Nanobody mutations at a helical site on a marine ABM domain protein

The target, an ABM domain-containing protein from a marine metagenome, presented a helical surface on which leucines and aromatic residues lay among charged groups, mostly acidic. A binder had to cover nonpolar surface while accommodating charges that are costly to remove from water. All structures and binding effects described here were computed, and none were measured.

Target sequence: MSVMVTVEFPLQPGKRDEFIGLLREALKDTRAYDGNESVDTLVEHGDTSVLLIEKWQTAEHHKAYHQWRIDTGLGELIGPFVSGAPIVRYFDSNIA

Starting nanobody: EVQLVESGGGLVQTGGSLRLSCTASGSFSDAYLSGWYRQVPGTQYELVAGILGESFISYEDSVKGRFTISRDNAKNTLYLQMNSLKPEDTGMYYCAGAGKGSRSLSWGQGTQVTVSS

Predicted complex (target, then binder):
Amino acid sequence: MSVMVTVEFPLQPGKRDEFIGLLREALKDTRAYDGNESVDTLVEHGDTSVLLIEKWQTAEHHKAYHQWRIDTGLGELIGPFVSGAPIVRYFDSNIA
Amino acid sequence: EVQLVESGGGLVQTGGSLRLSCTASGSFSDAYLSGWYRQVPGTQYELVAGILGESFISYEDSVKGRFTISRDNAKNTLYLQMNSLKPEDTGMYYCAGAGKGSRSLSWGQGTQVTVSS
């Protein structure tokens, strides 16, 4: 059963375009990672955050992917663009 | 998983230039992340410049406009061109990278850069 995952990145002022550029490169590997089914990128009005809406085969697939990003240095790369820790949430889909 | 070897460090005067090189045992064309980190004595490692994927390049604010990162996939080599060097740039510089199948960053041994005033 697929799971939906949201990842919210609160942005530093003026960093939207550069962060989207980072995501264009990073999400190529996300979409290729074991268990990923889709990723959509949304920008909040006013450029205050970026929201990823992701579909994964299981929550465990996303947790493994997330740990891989931490272990391979993405956290240091994104640090200058964000104003706080990314917020990750897991959802079941198609209930209503 | 890859072995990385840095070279090109040394002693240079303020305003001078150095070019750091990092050669990988594997192919940089498979790297999803590659970059240069530095450690100023008594501080944490910090990312100086990085390449994510094919084309995204990011620099620490203090080096923008002075340093240029590049990658030559034919030579399996990552470069850092360092111009207009300042004493604050003194530190140990490390090449680091991760391939798509890597579990963690691989690090080189480091090359010392010393900028005299």
């Amino acid at each position: 059963m697929s799971v939906m995952v949201t990842v919210e990145f609160p942005l530093q002022p003026g960093k939207r375009d550069e962060f989207i550029g980072l995501l264009r490169e990073a999400l190529k590997d996300t979409r290729a990672y074991d268990g990923n089914e889709s990723v959509d990128t949304l920008v909040e009005h006013g450029d205050t955050s970026v929201l990823l809406i992701e579909k994964w085969q299981t929550a465990e697939h996303h947790k493994a992917y997330h740990q891989w990003r931490i272990d391979t240095g993405l956290g240091e790369l994104i640090g200058p663009f964000v104003s706080g820790a990314p917020i990750v949430r897991y959802f079941d889909s198609n209930i209503a | 998983e890859v072995q990385l070897v840095e070279s090109g460090g040394g002693l240079v005067q303020t305003g001078g230039s150095l070019r750091l090189s990092c050669t990988a045992s594997g192919s940089f064309s498979d790297a999803y992340l590659s970059g240069w980190y530095r450690q100023v004595p008594g501080t944490q490692y910090e990312l100086v410049a990085g390449i994510l994927g094919e084309s995204f390049i990011s620099y620490e604010d203090s080096v923008k406009g002075r340093f240029t990162i590049s990658r030559d996939n034919a030579k399996n080599t990552l470069y850092l061109q360092m111009n207009s060097l300042k004493p604050e740039d003194t530190g140990m510089y490390y090449c680091a990278g991760a391939g798509k199948g890597s579990r963690s960053l691989s690090w080189g041994q480091g090359t010392q850069v010393t900028v005299s005033s």

Residues were numbered sequentially along each chain, without an antibody numbering scheme. All mutations were in the nanobody, and each mutant was made from and compared with the current lead, initially the starting sequence.

F56→D + L105→V made predicted binding much weaker, and no reliable pose emerged. In CDR2, F56 had rested against target E18, G21, L22, E25 and F81, while L105 in CDR3 had touched target T72 and formed a backbone hydrogen bond with target D71. An aspartate between two glutamates was plausibly unfavorable, but the two mutations could not be judged separately.

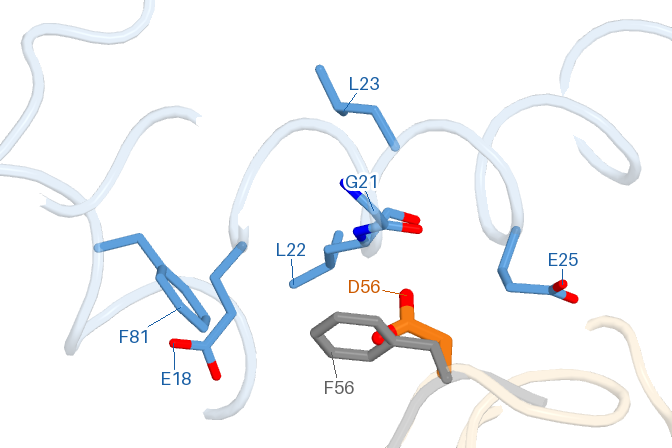
F56→D, overlaid on the earlier pose, is shown near target E18, L22, E25 and F81, with the old side chain gray, the new one orange and target residues blue. In every panel, a dashed line is a polar contact in that particular model; some don't hold up in repeat predictions, and the text doesn't count them.

With L52→A, predicted binding was much weaker and the placement of the nanobody became uncertain. This CDR2 leucine had contacted target L22, E25, A26, L74 and L77. A methyl group probably left too much of that largely nonpolar pocket empty.

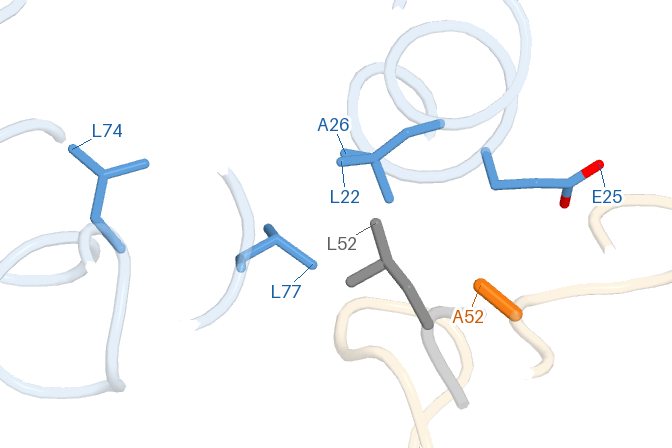
L52→A is shown with target L22, E25, A26, L74 and L77.

L52→R + S55→A also gave much weaker predicted binding, without a dependable pose. The pair put a long, charged side chain at the pocket and removed the CDR2 hydroxyl that had hydrogen-bonded to target E25. Either could have contributed.

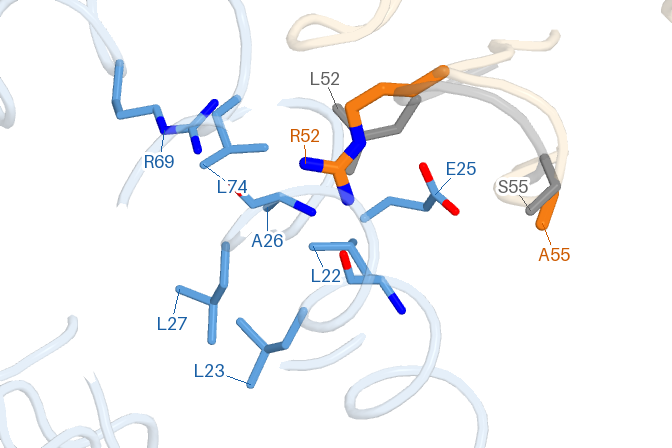
L52→R + S55→A, overlaid on the earlier pose, is shown near target L22, E25, A26, R69 and L74.

For G53→D + S102→G, predicted binding was far weaker, and the complex could not be placed with confidence. G53 in CDR2 had only grazed target E25, and S102 in CDR3 had made a backbone hydrogen bond to target W68. Repulsion from nearby target acids or altered loop flexibility could have been responsible.

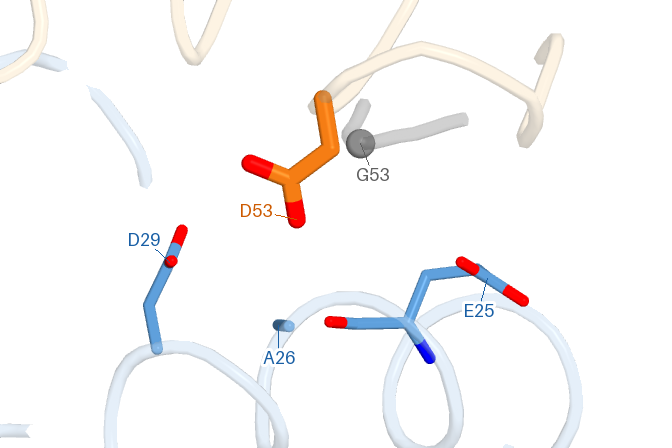
G53→D is shown with target E25, A26 and D29.

S104→N left predicted binding about the same. The CDR3 serine had lain against target D71, whereas asparagine only brushed D71 and T72, suggesting that the original contact contributed little.

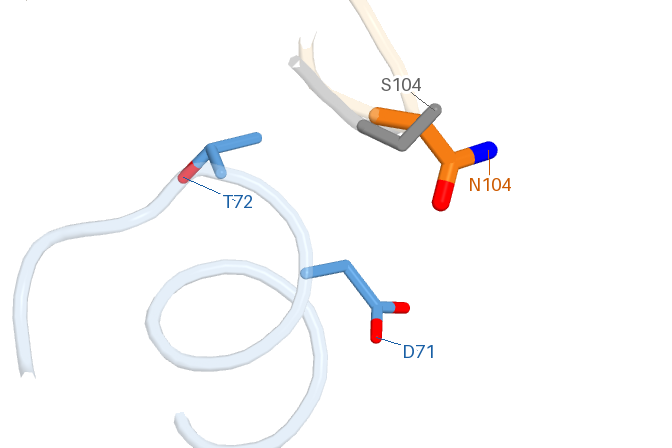
S104→N is shown with target D71 and T72.

A98→P weakened predicted binding greatly and left no trustworthy pose. A98 had sat against target T72 at the base of CDR3. Proline restricts the backbone and lacks an amide hydrogen, so it may have distorted the loop.

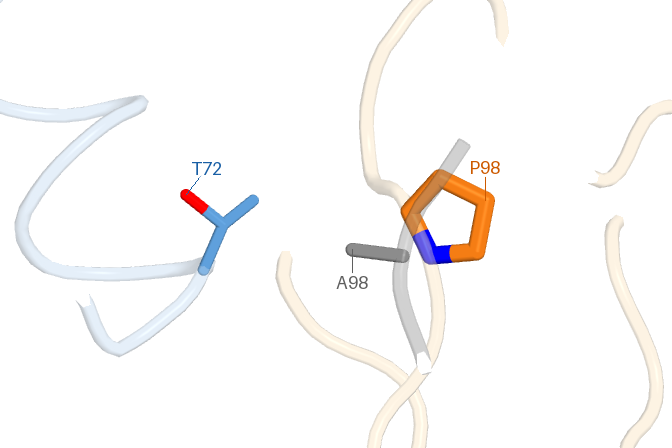
A98→P is shown with target T72.

After L52→E, predicted binding was weaker. Glutamate kept contact with target L22, A26 and L77 and formed a salt bridge with target R69, but it lost target E25 and L74 and lay near the like charge of target D29. The bridge apparently did not repay the repulsion and reduced packing.

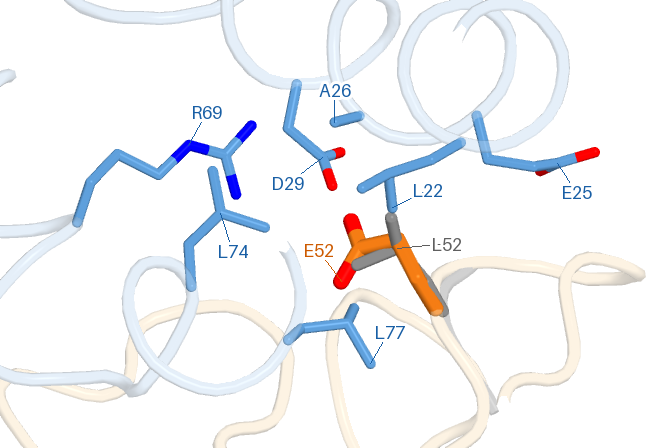
L52→E is shown with target L22, A26, D29, R69, L74 and L77.

L33→D led to weaker predicted binding and an unresolved pose. This CDR1 leucine had covered target G73 and L77, a nonpolar patch that probably offered a carboxylate no compensation for lost water.

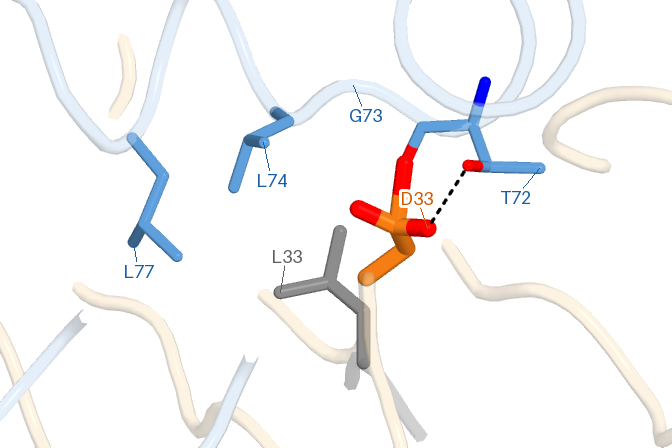
L33→D is shown with target T72, G73, L74 and L77.

G53→R + K100→F produced no clear change in predicted binding. R53 formed salt bridges with target E25 and D29, although it also approached target K28. In CDR3, F100 made no persistent contact where lysine had paired with D29, and the nanobody's E54 lost its backbone hydrogen bond to E25. Gains and losses may have cancelled.

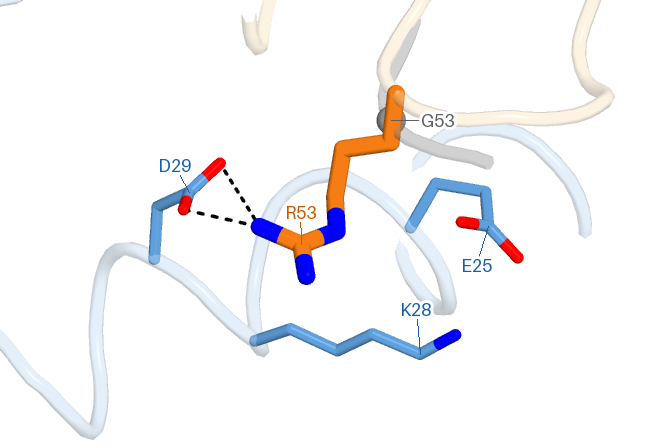
G53→R is shown with target E25, K28 and D29.

With S102→Q, predicted binding was essentially unchanged. The backbone hydrogen bond to target W68 gave way to a marginal contact, so that bond seemed dispensable. Elsewhere, F56 gained contact with target L77, while Y32 lost a hydrogen bond and L52 lost some packing.

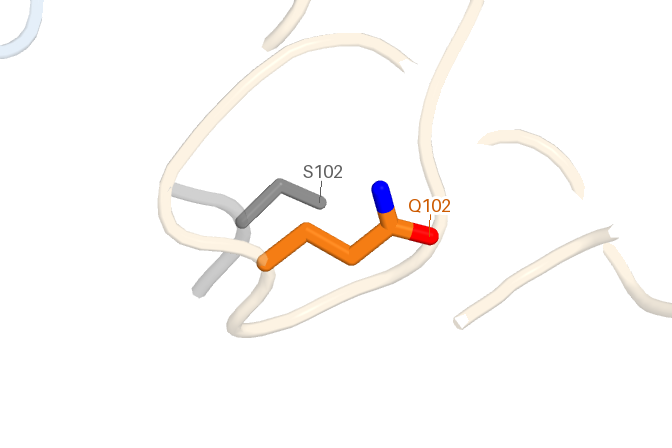
S102→Q is shown, with no target residue near enough to draw.

Y32→D gave weaker predicted binding and no settled pose. The CDR1 tyrosine had lain against target D29, W68 and T72, hydrogen-bonding to both the side chain and backbone of T72. Aspartate removed the ring and would have brought negative charge toward D29.

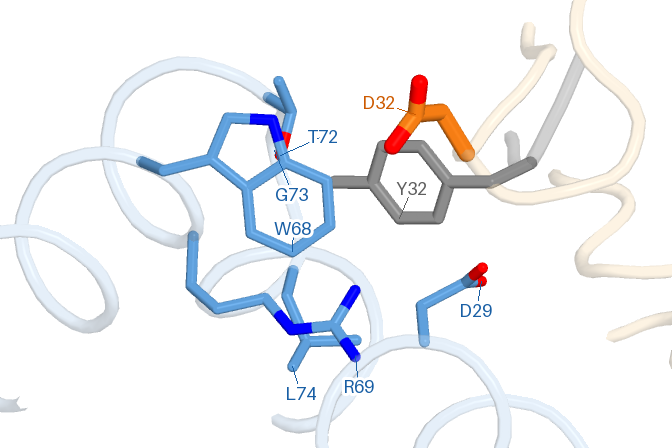
Y32→D is shown with target D29, W68, R69 and T72.

Y32→H likewise weakened predicted binding, again without a reliable pose. Histidine retained a ring, but a smaller and more polar one, which probably suited the surface of target W68 and T72 less well.

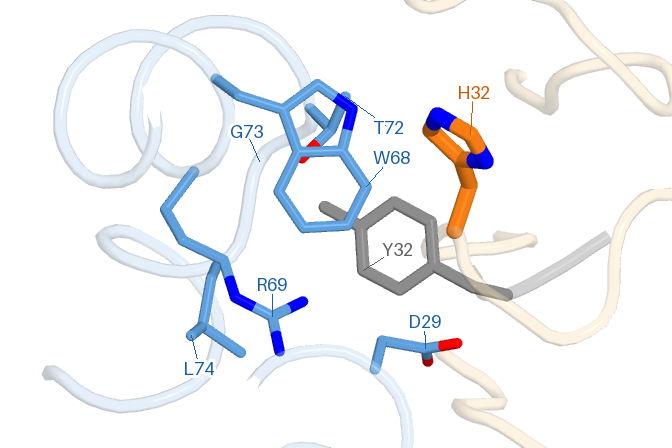
Y32→H is shown with target D29, W68, R69 and T72.

Y32→F + L52→Y made predicted binding stronger, and this mutant became the current lead. F32 stayed against target W68 and T72 but gave up the hydrogen bonds and the contact with target D29. Y52 kept the leucine's pocket contacts and added hydrogen bonds to target D29 and R69. Nearby, S58 gained contact with target F81, while E54 and F56 lost contacts with target E25. This comparison could not assign the gain to either mutation.

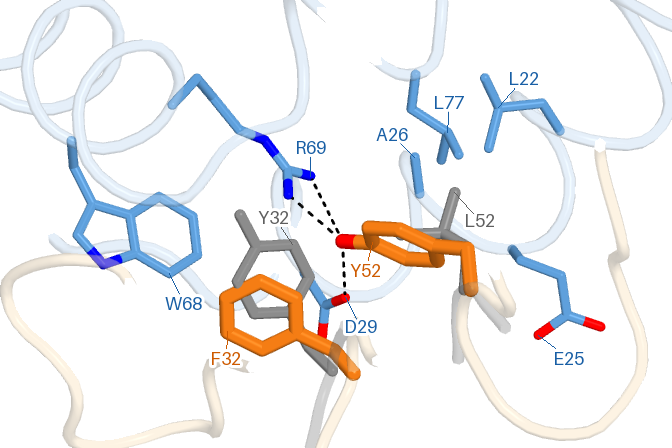
Y32→F + L52→Y is shown with target L22, E25, A26, D29, W68, R69 and L77.

Y52→I resulted in much weaker predicted binding, with no credible pose. Isoleucine could not make the tyrosine's hydrogen bonds, but the starting leucine had held a pose without them. Branching next to the backbone may therefore have fitted the pocket poorly.

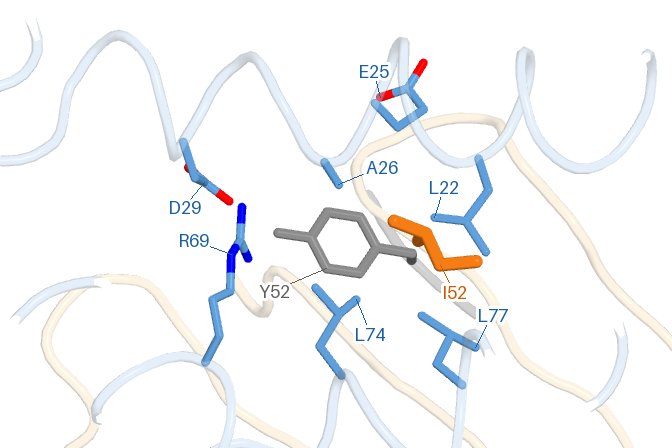
Y52→I is shown with target L22, A26, D29, R69, L74 and L77.

For R103→E + S104→T, predicted binding was much weaker and the pose was uncertain. R103 in CDR3 had only skimmed target W68, D71 and T72, and S104 had touched D71. Charge reversal near that aspartate was a plausible cause, although an effect of threonine could not be excluded.

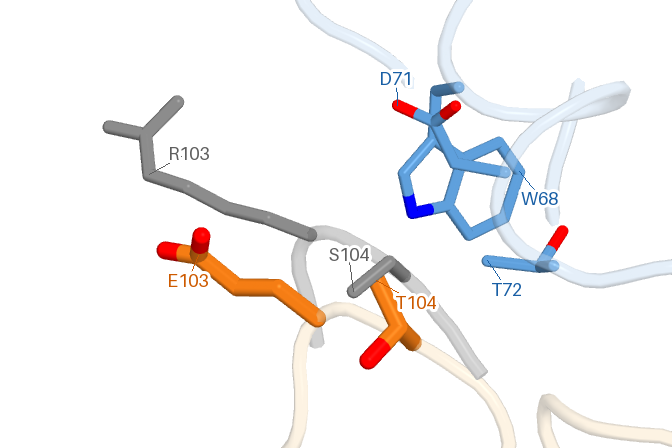
R103→E + S104→T is shown with target W68, D71 and T72.

F32→L strengthened predicted binding and was carried forward with Y52 as the current lead. Leucine kept the contacts with target W68 and T72 and added one with target D29, while K100 regained its salt bridge to D29. The position thus appeared to favor a well-fitting nonpolar group, with no need for a ring.

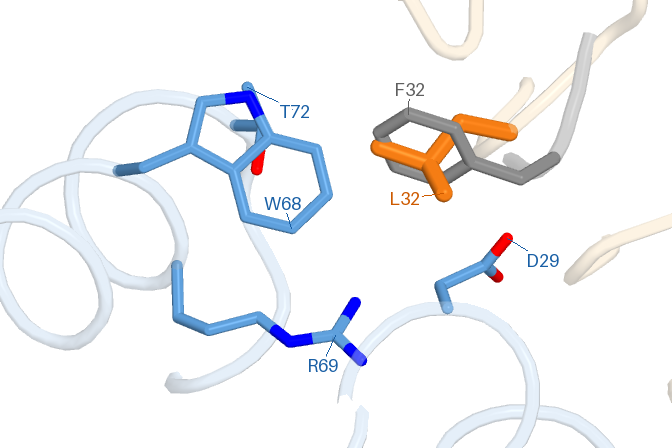
F32→L is shown with target D29, W68, R69 and T72.

L32→H + F56→A made predicted binding far weaker. H32 touched only target D29, losing W68 and T72. A56 touched target L22 and E25 but no longer reached E18, G21 or F81. The K100 salt bridge and contacts from the nanobody's Y37 and S104 also disappeared. Both mutated sites lost packing, and their shares of the effect were unknown.

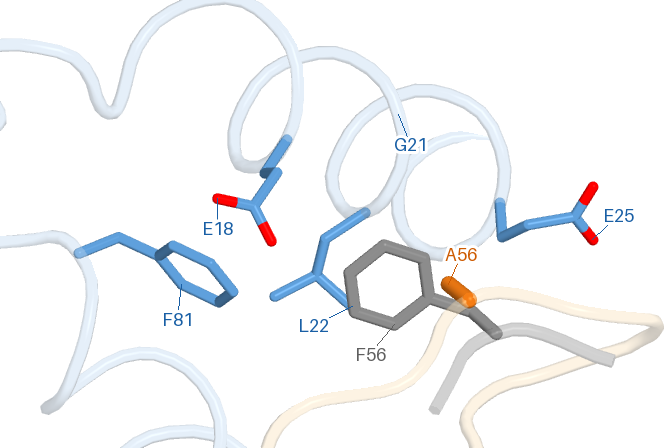
F56→A is shown with target E18, G21, L22, E25 and F81.

The reversion Y52→L left predicted binding roughly level, and the current lead kept its tyrosine. Leucine contacted the same pocket without the hydrogen bonds to target D29 and R69. E54 and F56 recovered their contacts with target E25, while S58 lost a hydrogen bond to the backbone of target L77. With L32 present, the tyrosine's polar contacts evidently offered little net advantage.

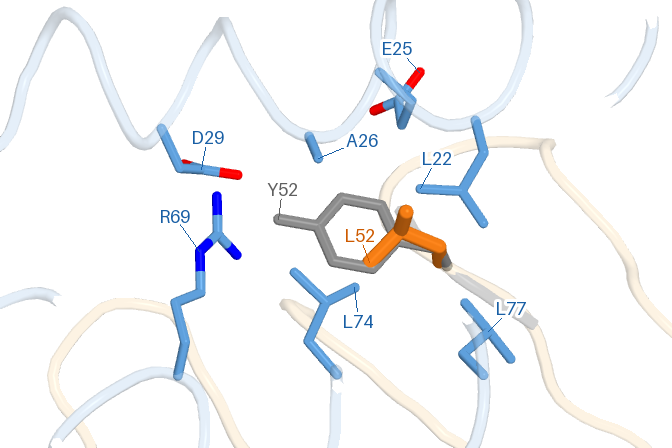
Y52→L is shown with target L22, A26, D29, R69, L74 and L77.

L105→D gave much weaker predicted binding. Leucine had covered target T72 and G73 and made a backbone hydrogen bond with target D71, whereas aspartate held no lasting contact. L32, L47 and S58 also lost contacts, and new ones from S55, F56 and K100 did not compensate. Lost packing and repulsion from D71 were likely contributors.

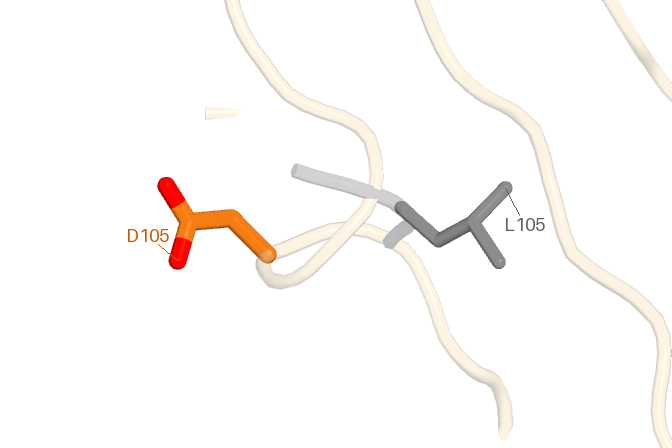
L105→D is shown with the earlier binder overlaid on the new pose and no target residue near enough to draw.

The best design overall carried Y32→L + L52→Y. Its predicted binding was much stronger than that of the starting nanobody, and its modelled interface was moderately confident.

Final nanobody: EVQLVESGGGLVQTGGSLRLSCTASGSFSDALLSGWYRQVPGTQYELVAGIYGESFISYEDSVKGRFTISRDNAKNTLYLQMNSLKPEDTGMYYCAGAGKGSRSLSWGQGTQVTVSS

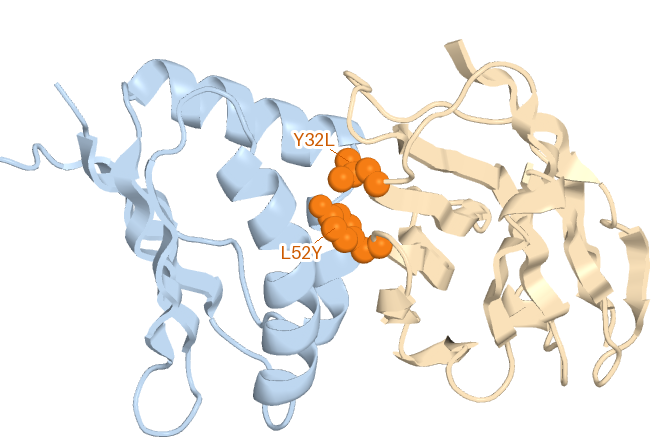
The final complex is shown with the target pale blue, the nanobody pale orange and the side chains changed by Y32→L + L52→Y as orange spheres.

The predictions favored well-shaped nonpolar side chains at the center of this site. Nanobody position 32 did best with leucine against target W68 and T72, and worse with aspartate or histidine. Position 52 needed to fill the pocket around target L22, A26, L74 and L77, which accepted leucine or tyrosine but disfavored alanine, isoleucine and glutamate. The results also supported keeping L33 over target G73 and L77, L105 beside target T72, and F56 against target L22 and F81, although F56 was changed only in double mutants.

At the rim, the final model paired the nanobody's K100, D61 and K64 with target D29, K15 and E18, respectively, but added salt bridges did not by themselves ensure stronger predicted binding. Positions 102 and 104 tolerated glutamine and asparagine. The predictions argued against proline at position 98 and against new acidic side chains at this interface, since every mutant that introduced one had weaker predicted binding.